# Tuning a minibinder against an archaeal nickel-responsive regulator

The target is a putative nickel-responsive regulator from Archaea, or possibly one domain of it. The binder is a 90-residue miniprotein.

Target sequence: MANKERISLSIESDLIKEFDSIANGLGHPTRSKAVGEAMREFVAKKKWDMAGKGIVPGVILVTYDHHSRGVNNALTELQHDYPDVVNATMHVHLSKHTCLEVIAFKGEADRVRSLARTLQSQKGVLDLKLISAPSSR

Starting binder: NNEIYEVSLRVRAEDEDGNELFVEMEVKTRNKKKMAFAIEKLLEVMINQSIENVLKVVKEVLEVLAEDDEDDDEDGDDVEVKVKIRLKRR

In silico complex, binder last:
């Protein structure tokens, strides 16, 4: 009981078939083992993304609708609003409707999270990825 | 074929003495190869924001794109480059 818990999941049939096929190809002995390893990877990744204290370097990638004024305004003011965090930004016009902003940051973890949340909340954001660099210790 | 590609960079570089260099650079072109070159070089700044590297990259982009511009003036080969540089001493 203290070491393992039994759980029941309801998952789309096509998804679980695909998952099982891949897990078999990777040599996982049971579905429980494969799911457990997938969950472990998810937890490790989220702990890494959320656990930063002190100065964290990394990159934020924002894909957004070119015509969205909220996102454009927020991106324009980044270096004014987050001078302690944002080192460089790179803007790429991907198509008529879609832009990519690459934001290089190095700053306090709480400030980095604030920046990411501010951008994520803007209307017109299609995708946001935060990639923190591993500790340089 | 007739799409205008655009990439821009805004960087604030600072040395140990507190001198700041601010650079804005914008590249617009219909030429995919020139755009790929510009993106590749500007990514070097995203990796290394030292004043030395920023200036090196900006110079290289200007030199290469200015040469290509002289060889062909068609719409597909036109390149527009804008650069703003500010230095602030402390």
């Amino acid at each position: 009981m203290a070491n393992k818990e039994r759980i029941s999941l309801s998952i789309e049939s096509d998804l679980i078939k695909e998952f099982d096929s891949i897990a078999n190809g990777l040599g996982h002995p049971t579905r429980s083992k494969a799911v457990g390893e997938a969950m472990r990877e998810f937890v490790a990744k989220k702990k890494w993304d959320m656990a930063g204290k002190g100065i964290v370097p990394g990159v934020i990638l924002v894909t957004y609708d070119h015509h969205s004024r909220g996102v454009n305004n927020a991106l324009t003011e980044l270096q004014h609003d987050y001078p302690d965090v944002v080192n460089a930004t790179m803007h790429v016009h991907l198509s008529k409707h879609t832009c990519l902003e690459v934001i290089a940051f190095k700053g306090e973890a709480d400030r980095v999270r604030s920046l990411a949340r501010t951008l994520q909340s803007q209307k017109g954001v299609l995708d946001l990825k935060l990639i923190s660099a591993p500790s340089s210790r | 074929n007739n799409e205008i590609y655009e990439v821009s960079l805004r960087v604030r570089a600072e040395d140990e003495d507190g001198n700041e260099l601010f650079v804005e650079m914008e590249v617009k072109t219909r030429n995919k190869k020139k755009m790929a070159f510009a993106i590749e070089k500007l990514l070097e700044v995203m990796i290394n924001q030292s004043i030395e590297n920023v200036l090196k990259v900006v110079k290289e982009v200007l030199e290469v794109l200015a040469e290509d511009d002289e060889d062909d003036d068609e719409d597909g080969d036109d390149v527009e480059v804008k650069v703003k540089i500010r230095l602030k001493r402390r």

The site centers on a target strand running from Asn87 to Leu94, with Gln79, Val102 and Ala104 nearby. The binder's first strand pairs with it: binder residues 6, 8, 10 and 12 form backbone hydrogen bonds with the target's His93, His91, Thr89 and Asn87, respectively. The binder's first helix rests against the target around Met90.

All structures and binding outcomes here are computed, and none has been checked by experiment. Each step mutates the best design so far and is compared with it.

## Step 1: Position 6

Changing glutamate 6 to tyrosine gives a binder predicted to bind about as strongly as the start. The ring lies against the target's His91 and His93, and the backbone bond to His93 survives. Binder Arg12, however, loses its hydrogen bond to the backbone of target Pro83. With no net gain, glutamate stays.

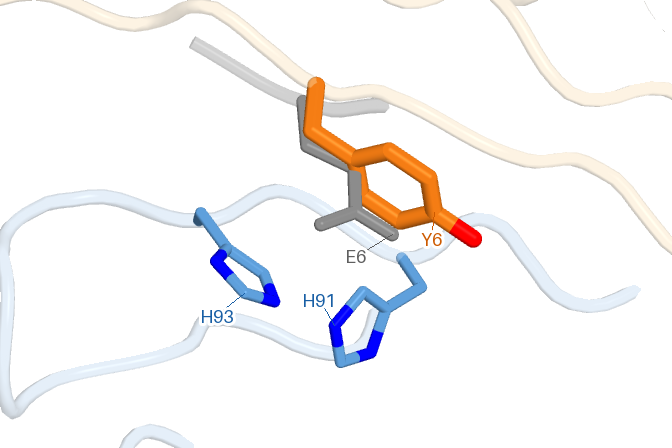
Glutamate 6 to tyrosine beside target His91 and His93, with the old side chain gray, the new one orange and the target blue. In every panel, a dashed line is a polar contact in that particular model; the text follows the consensus of the predictions, so the two can differ.

## Step 2: Position 7

For valine 7 to tyrosine, the prediction is far worse. Valine sits on the first strand against the target's Met90 and Val92, whereas the mutant cannot be placed reliably on the target. A large ring probably does not fit where a small branched side chain did.

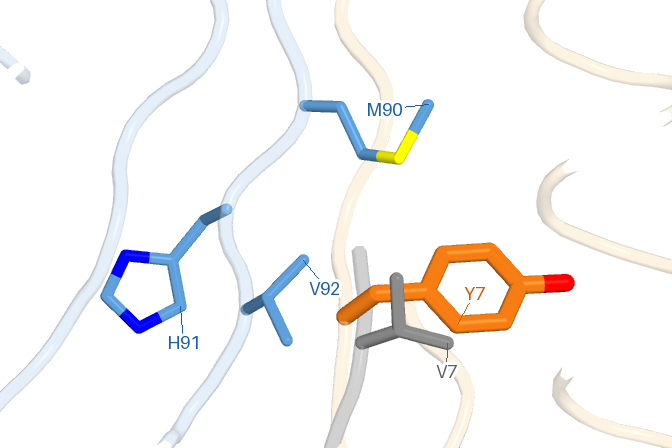
Valine 7 to tyrosine, with target Met90, His91 and Val92.

## Step 3: Positions 6, 8, 22 and 49

Glutamate 6 to glutamine, serine 8 to glutamine, phenylalanine 22 to tyrosine and glutamine 49 to asparagine are together unfavorable for predicted binding. The new glutamines lean on the target's His93 and His91, and Tyr22 reaches target Gln79. But Gln6 trades its backbone pairing for another hydrogen bond to His93, the shorter Asn49 only grazes target Asn87, and binder Ile39 and Leu42 slip off target Met90. These losses may outweigh the gains.

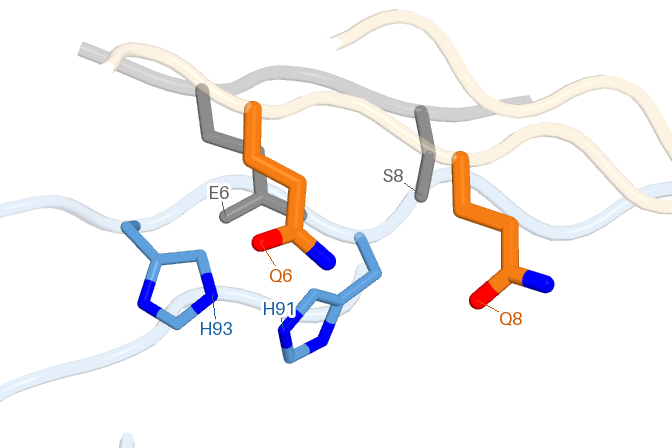
Glutamate 6 and serine 8 to glutamine, with target His91 and His93.

## Step 4: Position 43

With leucine 43 to tyrosine, the model roughly matches the best design so far. Either side chain reaches from the first helix to the target's Met90. There seems to be room for a ring but no reward, so leucine remains.

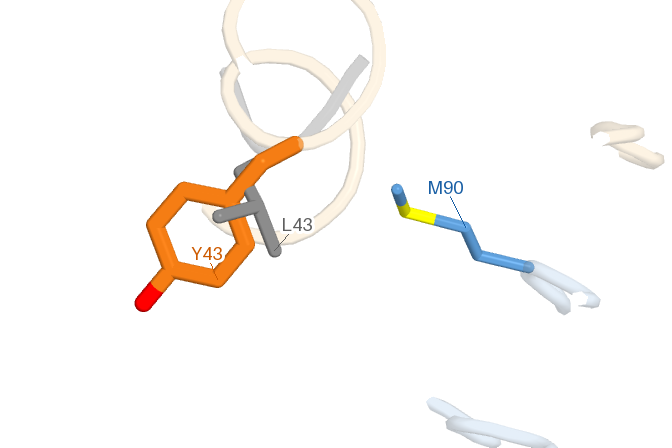
Leucine 43 to tyrosine, with target Met90.

## Step 5: Position 6

The mutation glutamate 6 to lysine leaves predicted binding about as strong as before. Lysine keeps the backbone bond to the target's His93 and also rests against that residue. Reversing the charge matters little, suggesting that this position works mainly through its backbone. The starting design stands.

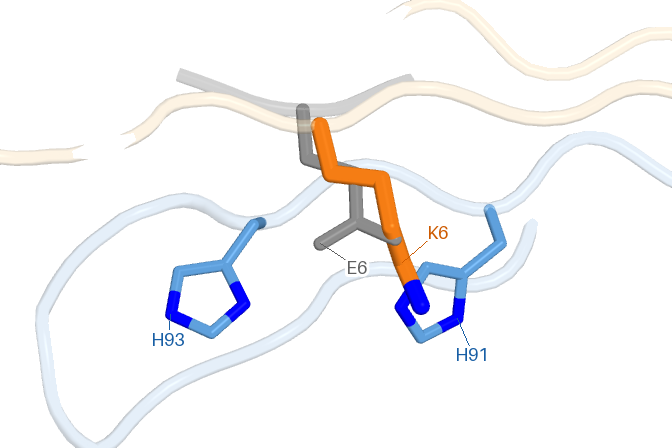
Glutamate 6 to lysine, with target His91 and His93.

## Step 6: Position 12

For arginine 12 to tryptophan, the computed verdict is better. Arginine hydrogen-bonded to the backbone of target Pro83. Tryptophan gives that up and spreads over the target's Gln79, Val86, Asn87 and Ala88, keeping the backbone bond to Asn87. Covering this patch with a broad, flat ring appears to be worth more than the polar contact. The mutation is carried forward.

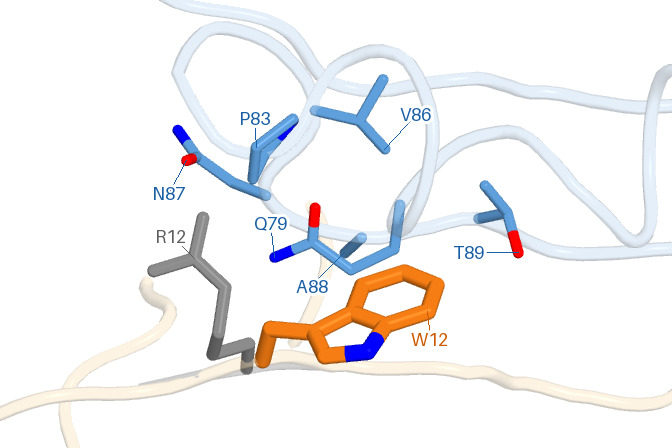
Arginine 12 to tryptophan, with target Gln79, Pro83, Val86, Asn87 and Ala88.

## Step 7: Positions 8, 46, 56 and 86

Serine 8 to glutamate, methionine 46 to isoleucine, lysine 56 to arginine and arginine 86 to lysine are jointly favorable in the prediction. Glu8 keeps the backbone bond to target His91. Ile46 covers the target's Ala88, Met90, Val102 and Ala104 but misses Thr89, and binder residues 56 and 86 have no lasting target contact.

Elsewhere, binder Val7 gains target Val92, while Trp12 loses target Val86 and Ile39 loses target Met90. The contacts do not clearly explain the improvement. All four mutations are kept.

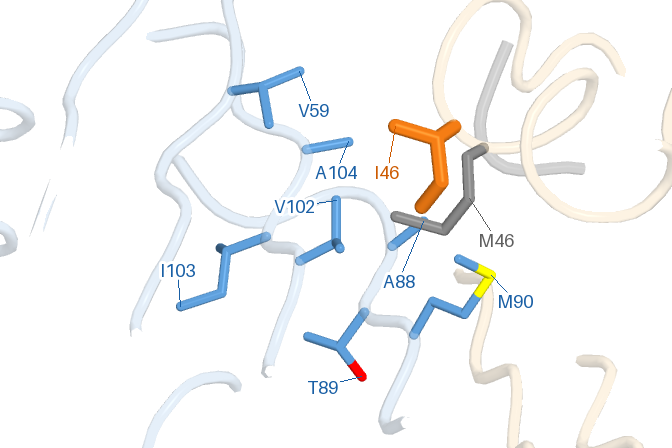
Methionine 46 to isoleucine, with target Ala88, Thr89, Met90, Val102 and Ala104.

## Step 8: Positions 12 and 46

Combining tryptophan 12 to aspartate with isoleucine 46 to tyrosine falls far short of the best design so far in the model. No dependable complex emerges. Aspartate replaces the broad ring with a small charged group, while tyrosine may crowd the target's hydrophobic patch around Val102. Either could be responsible.

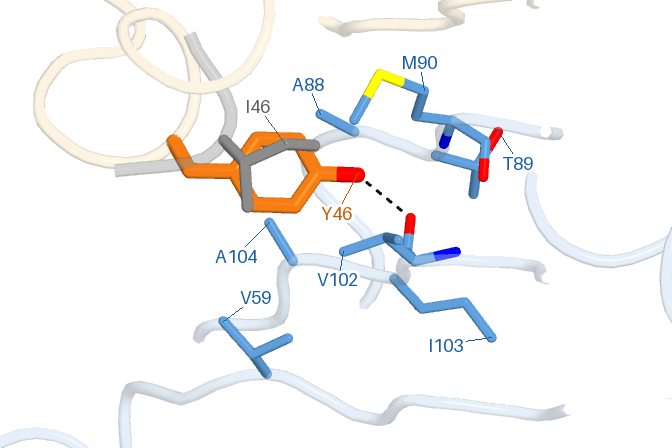
Isoleucine 46 to tyrosine, with target Ala88, Met90, Val102 and Ala104.

## Step 9: Position 3

Changing glutamate 3 to alanine yields about the same predicted binding strength. This loop residue only brushed the target's Leu94, and alanine makes no consistent contact, so there was apparently little to lose. The mutation is not kept.

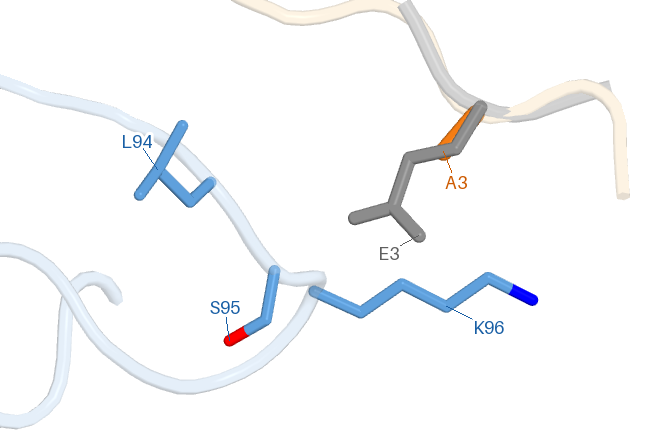
Glutamate 3 to alanine, with target Leu94, Ser95 and Lys96.

## Step 10: Position 12

For tryptophan 12 to lysine, the prediction is worse. Like the original arginine, lysine hydrogen-bonds to the backbone of target Pro83 and pairs with Asn87. The ring's coverage of target Gln79, Asn87 and Ala88 disappears, and binder Glu6 stops leaning on target His93. This supports the idea that surface coverage counts for more here than the extra hydrogen bond.

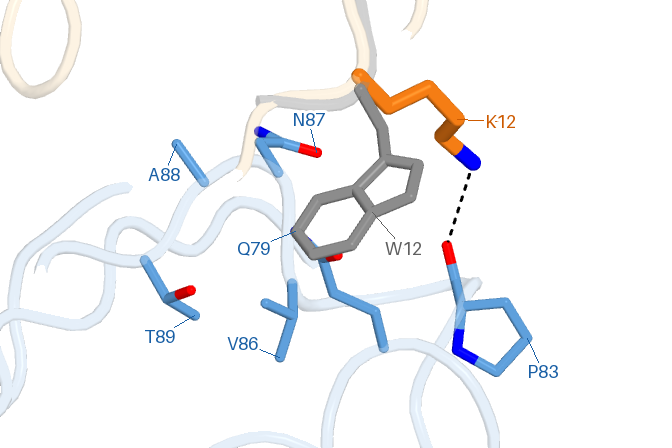
Tryptophan 12 to lysine, with target Gln79, Pro83, Asn87 and Ala88.

## Step 11: Positions 2 and 42

Asparagine 2 to leucine with leucine 42 to phenylalanine is favorable for modelled binding. Loop residue 2, previously without a stable contact, now meets the target's Leu94. On the helix, Phe42 settles against target Met90, which leucine only skimmed.

Binder Ile4 also picks up target Val92 as Val7 lets go, Ile46 gains target Thr89, and Gln49 gains target Ala88. Added hydrophobic contact is a plausible explanation, though neither mutation can be credited alone. Both are carried forward.

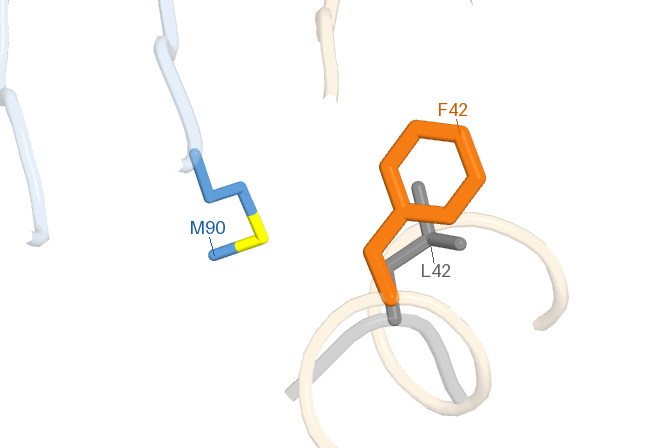
Leucine 42 to phenylalanine, with target Met90.

## Step 12: Positions 6 and 9

With glutamate 6 to histidine and leucine 9 to arginine, the model ranks far below the best design so far. The binder has no convincing placement. Position 6 has tolerated both a ring and a positive charge, so suspicion falls on arginine. Leu9 only lightly contacts the target's Thr89 and Met90, but a charge there might disturb the binder's core or the hydrophobic interface.

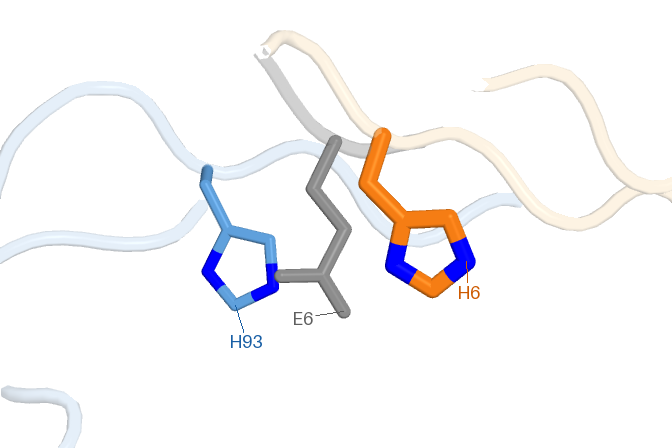
Glutamate 6 to histidine, with target His93.

## Step 13: Positions 2 and 6

Leucine 2 to tyrosine plus glutamate 6 to leucine is expected to bind about as strongly as the best design so far. Tyr2 takes over the contact with target Leu94. Leu6 retains the backbone bond to target His93 but no longer rests against it. Both positions appear permissive, and neither mutation is kept.

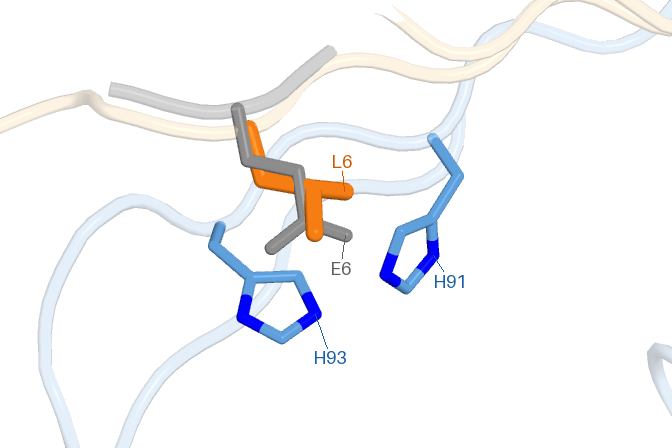
Glutamate 6 to leucine, with target His91 and His93.

## Step 14: Positions 10 and 12

For arginine 10 to glutamine with tryptophan 12 to tyrosine, the computed result is far worse. Both backbone bonds persist, and binder Ile39 regains target Met90. Yet tyrosine reproduces none of tryptophan's packing against the target's Gln79, Val86, Asn87 and Ala88. A smaller ring seems insufficient, although losing Arg10 may contribute.

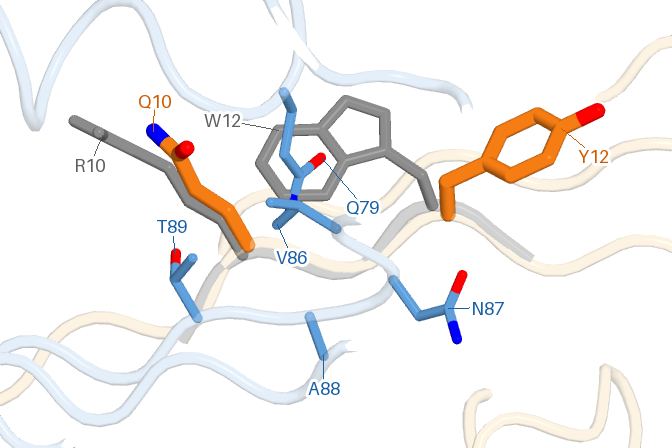
Tryptophan 12 to tyrosine and arginine 10 to glutamine, with target Gln79, Val86, Asn87, Ala88 and Thr89.

## Step 15: Positions 8, 12, 46 and 64

Glutamate 8 to serine, tryptophan 12 to lysine, isoleucine 46 to methionine and valine 64 to tyrosine are together highly unfavorable in the prediction. Ser8 and Met46 preserve their predecessors' contacts, Tyr64 stays off the target, and binder Ile39 gains target Met90. Lys12 merely grazes the target's Pro83 and Asn87, without the backbone bond. That loss fits step 10, but the other mutations may deepen the drop.

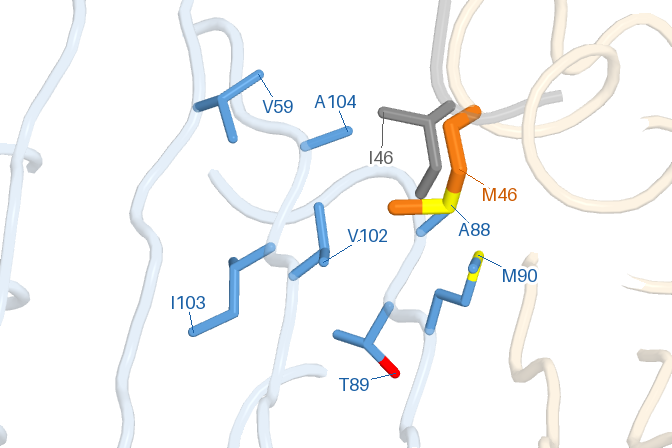
Isoleucine 46 to methionine, with target Ala88, Thr89, Met90, Val102 and Ala104.

## Step 16: Positions 10 and 46

Arginine 10 to histidine with isoleucine 46 to valine underperforms the best design so far in the model. His10 keeps the backbone bond to target Thr89, and binder Ile39 again meets target Met90. Valine, one carbon shorter than isoleucine, reaches the target's Met90 and Val102 but loses Ala88, Thr89 and Ala104. It probably underfills the patch, though histidine's share is unknown.

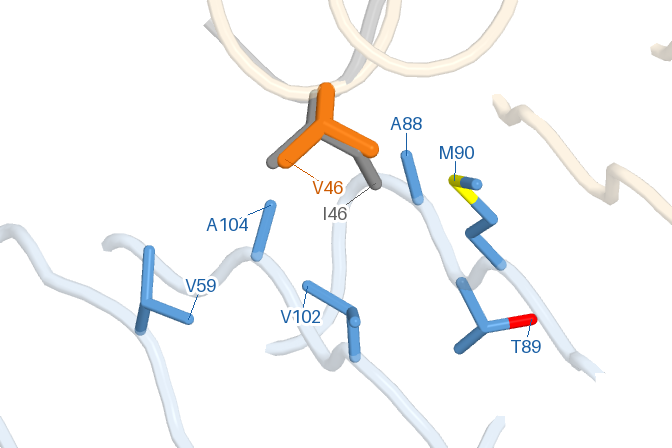
Isoleucine 46 to valine, with target Ala88, Thr89, Met90, Val102 and Ala104.

## Step 17: Positions 6, 9, 10 and 42

Glutamate 6 to glutamine, leucine 9 to histidine, arginine 10 to phenylalanine and phenylalanine 42 to tyrosine give far weaker predicted binding. No trustworthy arrangement is left to inspect. As in step 12, a polar residue replaces Leu9, and Tyr42 adds a hydroxyl to the ring that met target Met90. Both are plausible causes, but neither is isolated.

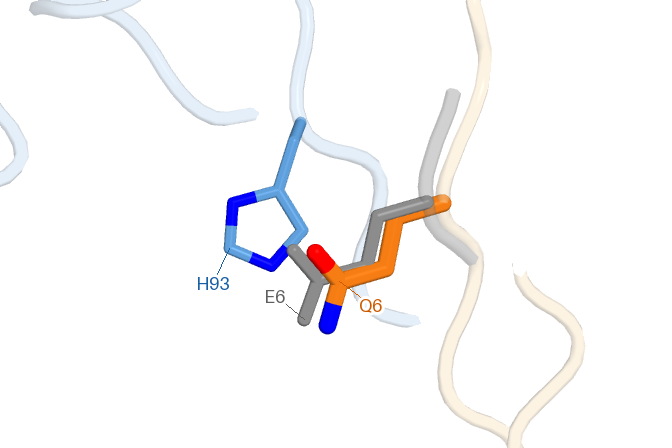
Glutamate 6 to glutamine, with target His93.

## Step 18: Positions 3, 6, 11 and 46

For glutamate 3 to arginine, glutamate 6 to proline, valine 11 to alanine and isoleucine 46 to leucine, the prediction is far worse. Arg3 brings a like charge near target Lys96. Proline has no backbone NH to donate, and the bond to target His93 disappears. Ala11 hardly reaches target Ala88, while Leu46 keeps isoleucine's contacts.

Binder Leu2 and Ile4 also leave the target's Leu94 and Val92, suggesting that this end of the interface loosens. Gains elsewhere, including a salt bridge from binder Arg10 to target Glu101, do not compensate.

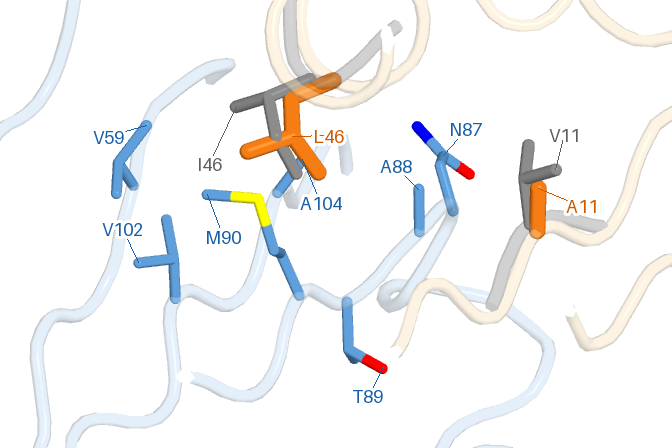
Isoleucine 46 to leucine and valine 11 to alanine, with target Asn87, Ala88, Met90, Val102 and Ala104.

## What this target wants

The best design overall comes from step 11 and includes the mutations from steps 6 and 7. Its interface is confidently modelled, and it is predicted to bind far better than the start.

Final binder: NLEIYEVELRVWAEDEDGNELFVEMEVKTRNKKKMAFAIEKFLEVIINQSIENVLRVVKEVLEVLAEDDEDDDEDGDDVEVKVKIKLKRR

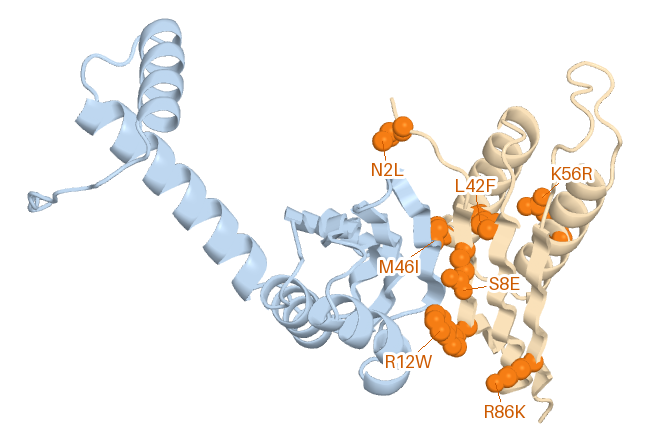
The final complex, with the target pale blue, the binder pale orange and side chains that differ from the start as orange spheres.

The predictions favor intact strand pairing through binder positions 6, 8, 10 and 12, backed by well-fitted hydrophobic side chains. The clearest preference is tryptophan at 12, covering the target's Gln79 and Val86 to Ala88. Position 46 seems to suit a medium-sized hydrophobic residue such as isoleucine, reaching the target's Ala88, Met90, Val102 and Ala104. Binder Val7, Phe42 and Leu43 surround target Met90, Val11 meets target Ala88, and leucine or tyrosine at 2 meets target Leu94. Position 6 accepts varied side chains provided its backbone bond survives.

The predictions argue against a large ring at 7 and against giving up Trp12. With less certainty, because these mutations came in groups, they also disfavor polar residues at 9, proline at 6, a positive charge at 3, replacing Arg10, shrinking Val11, and either valine or tyrosine at 46.